Interviewer: The target is a TlpA family protein disulfide reductase from Verrucomicrobiota.

Target sequence: MKTIRFLVPLLLLSPLGADDFDAFREGSAEQRGRLARIEGKAAPDFKIADWIGSEPKTLADLKGKIVVLDFWATWCGPCIASIPKNNELAAKYAEEVVFIGVCHPRGAEKMEATVKNKGIKYPVAIDSAGKAGDAYKVNGYPDYYIIDRDGKLVVADCANSKVGDVLKALVGKQ

Starting minibinder: QDDLAIFFEAIDFAYAKFLEFAKKRGLTEKEFYQLYHKQMEKFFDELDEKEEKEKKYEYSDEEYKSFLEDFVERFLKSKQ

In silico complex, binder last:
Amino acid sequence: MKTIRFLVPLLLLSPLGADDFDAFREGSAEQRGRLARIEGKAAPDFKIADWIGSEPKTLADLKGKIVVLDFWATWCGPCIASIPKNNELAAKYAEEVVFIGVCHPRGAEKMEATVKNKGIKYPVAIDSAGKAGDAYKVNGYPDYYIIDRDGKLVVADCANSKVGDVLKALVGKQ
Amino acid sequence: QDDLAIFFEAIDFAYAKFLEFAKKRGLTEKEFYQLYHKQMEKFFDELDEKEEKEKKYEYSDEEYKSFLEDFVERFLKSKQ
Repeated sequence: MKTIRFLVPLLLLSPLGADDFDAFREGSAEQRGRLARIEGKAAPDFKIADWIGSEPKTLADLKGKIVVLDFWATWCGPCIASIPKNNELAAKYAEEVVFIGVCHPRGAEKMEATVKNKGIKYPVAIDSAGKAGDAYKVNGYPDYYIIDRDGKLVVADCANSKVGDVLKALVGKQ
Repeated sequence: QDDLAIFFEAIDFAYAKFLEFAKKRGLTEKEFYQLYHKQMEKFFDELDEKEEKEKKYEYSDEEYKSFLEDFVERFLKSKQ
């Protein structure tokens, strides 16, 4: 009896997923272990530059909005292929959600031309020193990170196909 | 704008080749994204080394396309 009490409370605390988004997260067990250190906490700051499509925004500026960080690069074919879906979601949830494309510094000299050529309709900015990618532990592109209205990172490395499902759930909550 | 067309031709080539490789190997979508990212970082590392060695820091989009196509072909050959 005593051994069960010691184990049960600890195990129950670990899987509390306040948002039930576990099925929408991606990554190896090792990567999920690294992401667990930042997930469910205040989102890491990002210092990104050369904004297109918006004035510069900080996390403090974005309080009250759901934020989707899309880590992308101009040379990332899969990222480019995702732009139409990102545009659709950004438009659908424009009242509640802010998309920000966080562009990899390598190839970023083509960012403005890519926005025009590929029709990106949400703000993008350059991660000039790669510090945002490092803080969010980005290990592949595209990577999606979802921040709630209180600035909490609720889904780190959201499955690309599941971003819409997470947004629907968050927008339906008050 | 014309230079951007050549750039995306190169990107489309690399994307198609890595995707074909990934499908033949039964990679998941996430494994493919990680493979693609890793290989493109290696390509840029090679390019950075080339730029430093040659002291040339501007390549045309045609040159980038040629370098990227060669890199992709070398990767695929190494996996036969």

Designer: Every structure and binding outcome here is a computational prediction, not an assay result.

Interviewer: Do glutamine in place of Phe7 and glutamate in place of Phe44 leave the binder better or worse?

Designer: Far worse, by prediction. Phe7, on the binder's first helix, packs against the target's Thr74, Trp75 and Lys110, and Phe44, on the second, against Trp75 and Arg106. The variant has no reliable pose, so I can only infer that Trp75 needs nonpolar neighbours.

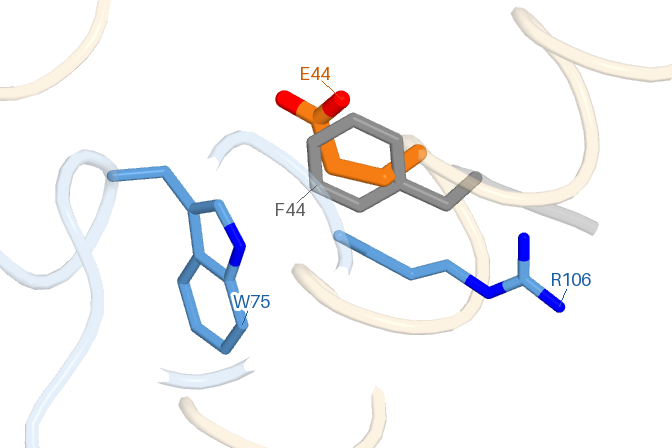
Glutamate in place of Phe44 near Trp75 and Arg106, with the old side chain gray, the new orange and the target's residues blue. These views use one predicted model apiece and draw its polar contacts as dashes; only those that persist from model to model count as bonds in the text.

Interviewer: Do arginine in place of Gln1 and asparagine in place of Asp61 weaken or strengthen the association?

Designer: Neither, in the model. Gln1, at the binder's tip, grazes the target's Asn117, and arginine finds no lasting partner. On the third helix, a salt bridge to the target's Lys110 becomes a hydrogen bond, which may be an adequate substitute.

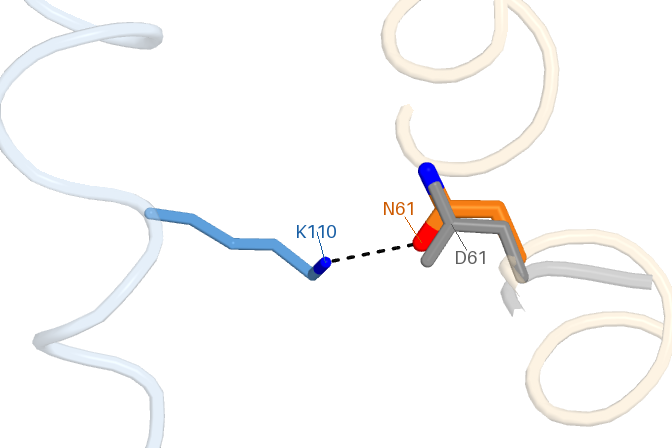
Asparagine in place of Asp61, beside the target's Lys110.

Interviewer: Rate leucine in place of Phe7 with serine in place of Asp48: helps, hurts or neutral?

Designer: It hurts predicted binding. Leucine keeps the target's Lys110 but loses Thr74 and Trp75, while serine, on the second helix, gives up a salt bridge to the target's Arg106. Either loss could be responsible.

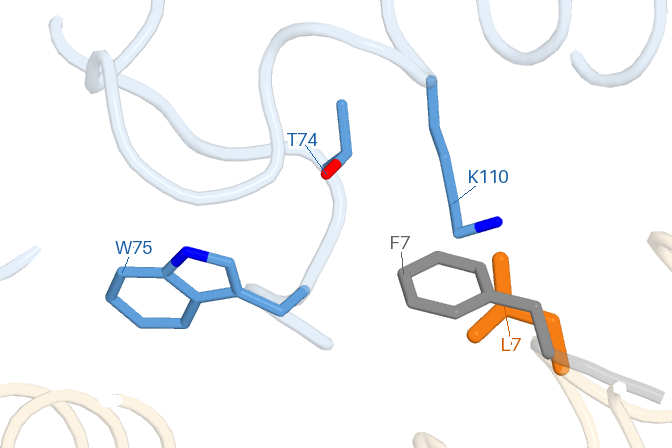
Leucine in place of Phe7, with the target's Thr74, Trp75 and Lys110.

Interviewer: Is valine in place of His37 better or worse than the baseline?

Designer: Worse, as computed. This second-helix histidine lies against the target's loop at Gly140 and Tyr141. Valine keeps Tyr141 but exchanges Gly140 for Trp75. A purely nonpolar side chain may be a poor match for the loop's backbone.

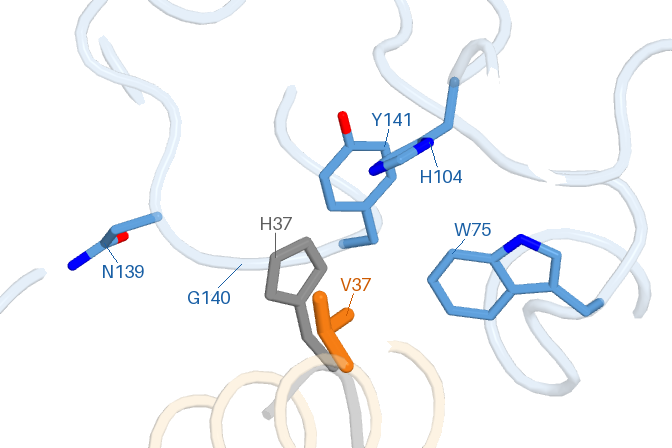
Valine in place of His37, with the target's Trp75, Gly140 and Tyr141.

Interviewer: What does tryptophan in place of Tyr15 do to the association?

Designer: It is predicted to weaken it. Tyr15, on the first helix, covers the target's Gly77 and Pro78, while tryptophan holds only Pro78. The binder's Phe7 and Phe8 also lose packing, so the bigger ring may displace the helix.

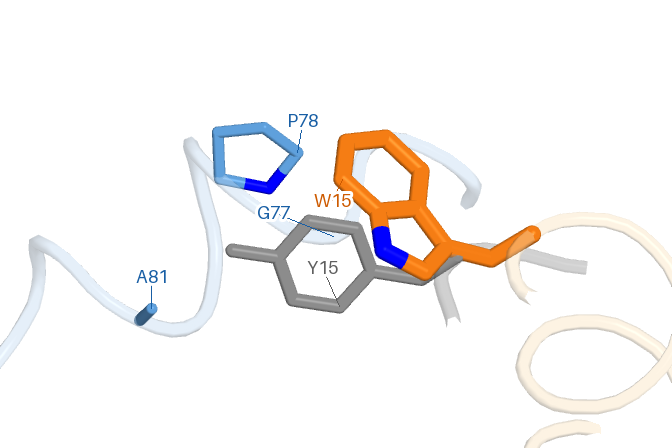
Tryptophan in place of Tyr15, near the target's Gly77, Pro78 and Ala81.

Interviewer: How do you rate glycine in place of Ala10 with phenylalanine in place of Tyr33?

Designer: Neutral, by prediction. First-helix position 10 has no stable target contact either way. On the second helix, phenylalanine packs against the target's Pro78, Tyr141 and Pro142 as tyrosine does, suggesting the hydroxyl is dispensable.

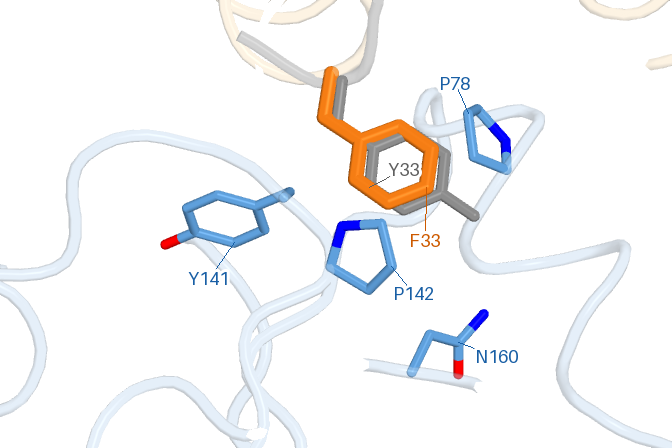
Phenylalanine in place of Tyr33, with the target's Pro78, Tyr141 and Pro142.

Interviewer: How does histidine in place of Phe8 compare with the baseline?

Designer: It is worse, in the model. Phe8, on the first helix, rests on the target's Ile80, Thr114 and Lys118. Histidine keeps Lys118 and hydrogen bonds to Asn117, but leaves the other two. The new bond apparently cannot repay the lost hydrophobic contact.

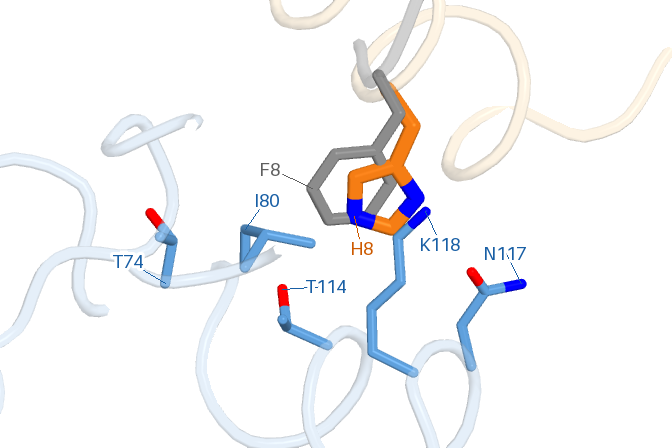
Histidine in place of Phe8, near the target's Ile80, Thr114, Asn117 and Lys118.

Interviewer: Do tyrosine in place of Phe44 and lysine in place of Asp61 strengthen or weaken the association?

Designer: Neither, as modelled. Tyrosine preserves the ring packing on the target's Trp75 and Arg106. Lysine forfeits the salt bridge to the target's Lys110, which therefore looks optional.

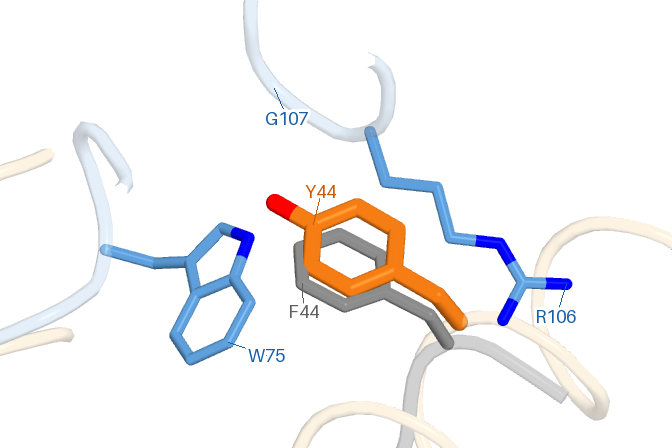
Tyrosine in place of Phe44, beside the target's Trp75 and Arg106.

Interviewer: Does tyrosine in place of Leu4, with phenylalanine in place of Tyr33, help or hurt?

Designer: It is expected to hurt. Leu4, early in the first helix, touches the target's Ala113 and Asn117, and tyrosine swaps Asn117 for Lys110. Phe33 loses the target's Tyr141 here. Since Phe33 is tolerated in another pairing, I suspect the bulk at position 4, though this step doesn't isolate it.

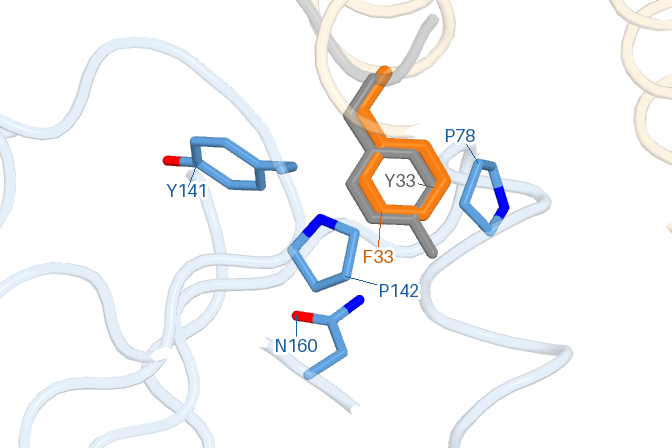
Phenylalanine in place of Tyr33, near the target's Pro78, Tyr141 and Pro142.

Interviewer: Better or worse with phenylalanine in place of Tyr33 and asparagine in place of His37?

Designer: Better, by prediction, and this pair becomes the baseline. Phe33 stays on the target's Pro78 and Pro142 but leaves Tyr141. Asparagine keeps histidine's contacts with Gly140 and Tyr141 and adds a hydrogen bond to the Tyr141 backbone. That bond plausibly explains the gain, although asparagine is not seen alone.

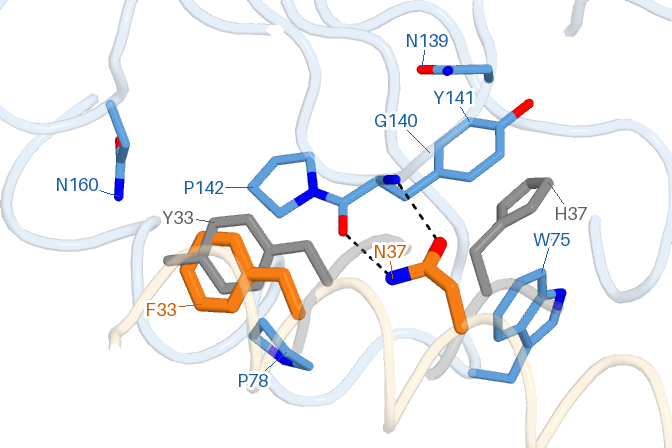
Phenylalanine in place of Tyr33 and asparagine in place of His37, with the target's Pro78, Gly140, Tyr141 and Pro142.

Interviewer: Does isoleucine in place of Leu4 weaken or strengthen the association?

Designer: It strengthens it in the model, so it is carried forward. In the baseline, Leu4 reaches only the target's Ala113, whereas isoleucine adds Lys110 and Asn117. The binder's Phe7 and Phe8 also regain the target's Trp75 and Ile80, respectively, lost in the previous step. Branching nearer the backbone seems to seat the helix better.

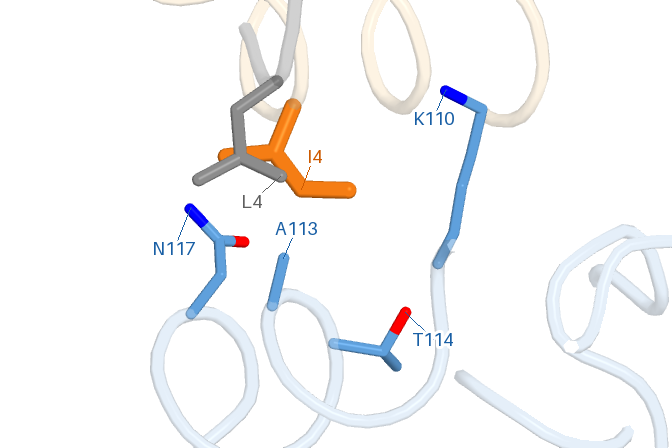
Isoleucine in place of Leu4, with the target's Lys110, Ala113 and Asn117.

Interviewer: Rate tryptophan in place of Phe32 with phenylalanine in place of Tyr36.

Designer: It hurts computed binding. Both sit on the second helix. Phe32 brushes the target's Pro78, and tryptophan loses even that. Tyr36 hydrogen bonds to the backbone of the target's Trp75 and Gly77. Phenylalanine still packs on Cys76, Gly77 and Pro78, but loses Trp75 and has no hydroxyl for those bonds. That is my likelier explanation, though the changes come together.

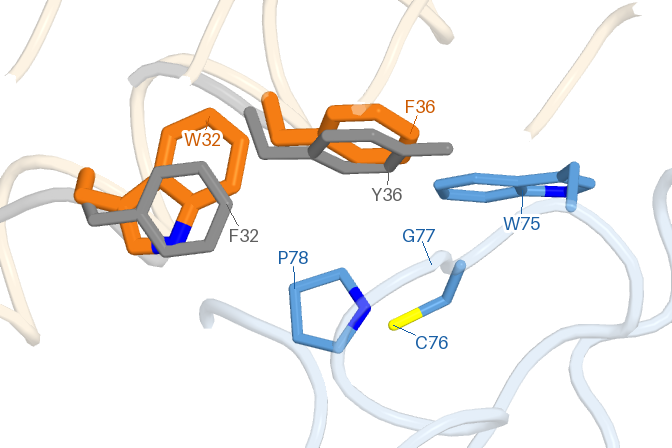
Tryptophan in place of Phe32 and phenylalanine in place of Tyr36, near the target's Trp75, Cys76, Gly77 and Pro78.

Interviewer: Are tryptophan in place of Phe33 and glutamate in place of Leu47 better or worse?

Designer: Far worse, as predicted. Tryptophan keeps the target's Pro78 and Pro142 and adds Asn160. Glutamate, on the second helix, loses leucine's faint touch on the target's Arg106. These contacts don't explain so large a drop.

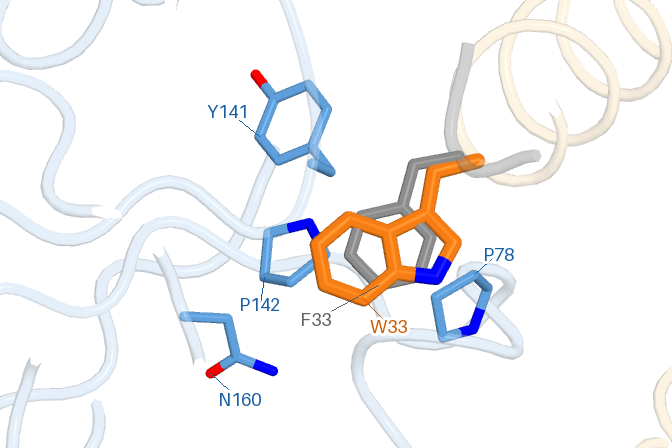
Tryptophan in place of Phe33, with the target's Pro78, Pro142 and Asn160.

Interviewer: How do tyrosine in place of Lys30 and leucine in place of Asn37 affect the association?

Designer: They weaken it greatly in the model. Lys30, on the second helix, forms salt bridges with the target's Glu26 and Asp157, which tyrosine trades for packing on Gly27 and a hydrogen bond to Asn139. Leucine touches the target's Trp75, Asn139 and Tyr141 but lacks asparagine's backbone bond. The binder's Tyr36 also loses its bond to Gly77, so several polar anchors go at once.

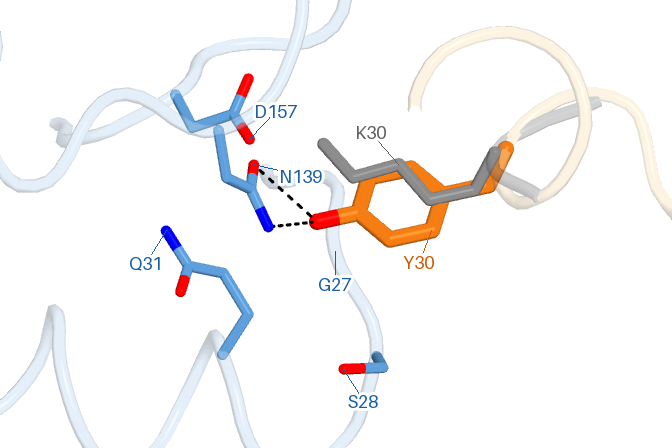
Tyrosine in place of Lys30, with the old binder overlaid on the new pose, near the target's Gly27, Asn139 and Asp157.

Interviewer: Does leucine in place of Asn37, with alanine in place of Met40, help or hurt?

Designer: It hurts predicted binding badly. Leucine lies along the target's Asn139, Gly140 and Tyr141, again without the backbone bond. Alanine, on the second helix, still touches the target's Trp75 but offers less surface than methionine. Neither change is isolated, yet every variant with a nonpolar residue at 37 fares poorly.

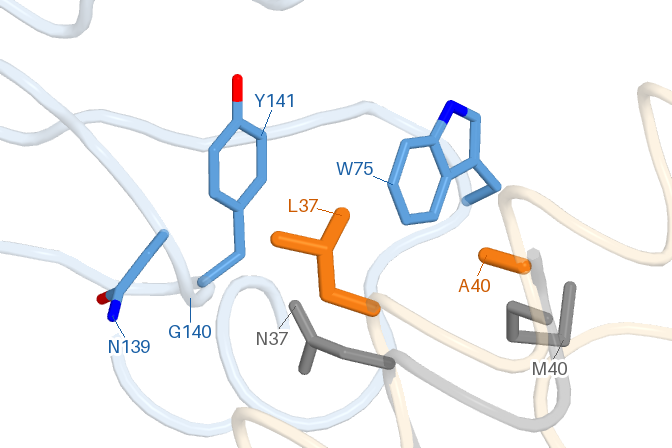
Leucine in place of Asn37 and alanine in place of Met40, with the target's Trp75, Asn139, Gly140 and Tyr141.

Interviewer: Better or worse with methionine in place of Lys30 and tyrosine in place of Phe44?

Designer: Neither; computed binding looks about equal. Tyrosine again holds the target's Trp75 and Arg106. Methionine drops Lys30's salt bridges, while the binder's Glu41 and Asp45 gain bridges to Arg106. Lysine's pairing seems either dispensable or offset.

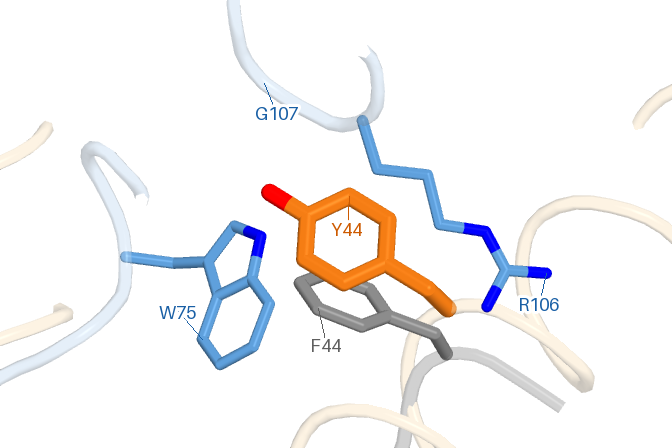
Tyrosine in place of Phe44, against the target's Trp75 and Arg106.

Interviewer: Does isoleucine in place of Met40 strengthen or weaken the association?

Designer: It is predicted to do neither. Both pack against the target's Trp75, which seems to accept either hydrophobic shape. Methionine stays in the baseline.

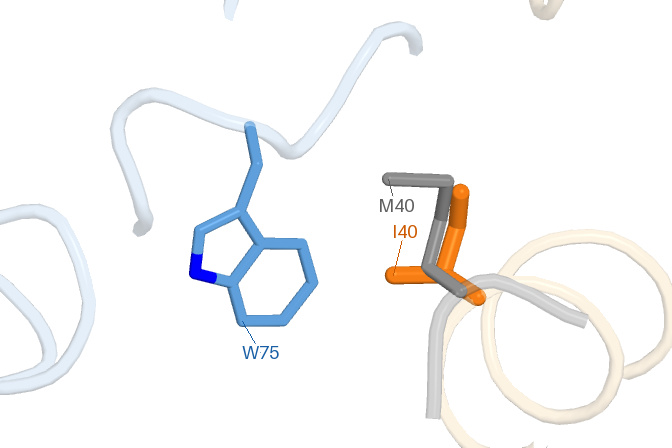
Isoleucine in place of Met40, beside the target's Trp75.

Interviewer: Rate tyrosine in place of Phe7 with leucine in place of Phe8.

Designer: It helps predicted binding, and both are kept. Tyrosine leaves the target's Trp75 but retains Thr74 and Lys110, adding a hydrogen bond to Thr74. Leucine gives up the target's Ile80 and Thr114 while holding Asn117 and Lys118, and the binder's Asp12 gains a salt bridge to Lys118. Histidine sheds the same packing, so that loss alone may not explain its result. The new polar links may drive this gain, but I can't divide the credit.

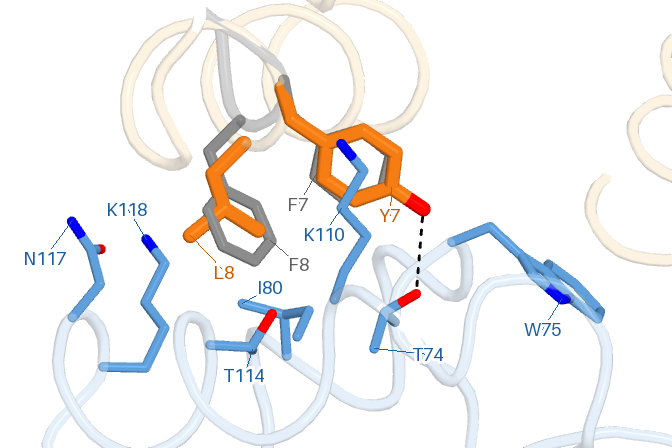
Tyrosine in place of Phe7 and leucine in place of Phe8, with the target's Thr74, Lys110, Asn117 and Lys118.

Interviewer: Which design comes out best overall?

Designer: The one carrying Ile4, Tyr7, Leu8, Phe33 and Asn37. It is predicted to bind far better than the start, with a confidently modelled interface.

Final sequence: QDDIAIYLEAIDFAYAKFLEFAKKRGLTEKEFFQLYNKQMEKFFDELDEKEEKEKKYEYSDEEYKSFLEDFVERFLKSKQ

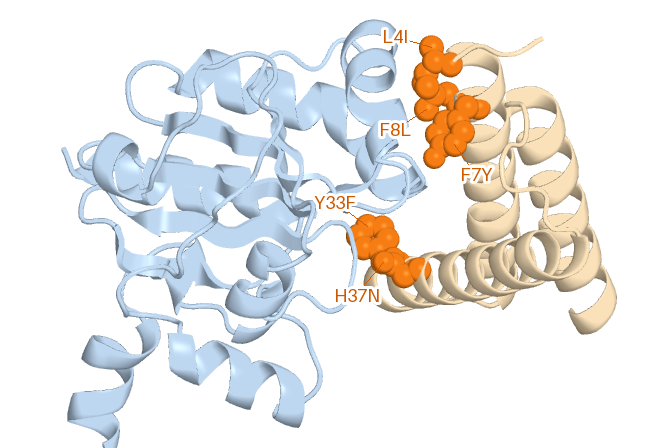
The final complex, with the target pale blue, the binder pale orange and side chains that differ from the start as orange spheres.

Interviewer: What does this target want from a binder?

Designer: The predictions favor nonpolar cover for the target's stretch from Trp75 to Pro78. The binder's Ile11, Met40 or Ile40, and phenylalanine or tyrosine at 44 surround Trp75, while Tyr15 and Phe33 meet Pro78. Isoleucine at 4, and leucine at 8 paired with Tyr7, suit the target's helix from Lys110 to Lys118.

They also favor well-placed hydrogen bonds: Tyr36 to the target's backbone at Trp75 and Gly77, Asn37 to its backbone at Tyr141, and Tyr7 to Thr74. Salt bridges from binder positions 30 and 61 look negotiable, while the one from Asp48 to the target's Arg106 may be worth keeping.

They disfavor valine at binder position 37, histidine at 8 and tryptophan at 15. On the less certain evidence of paired changes, they also argue against leucine at 37, larger rings at 4, 32 or 33, and removing the rings at 7 and 44 or the hydroxyl at 36.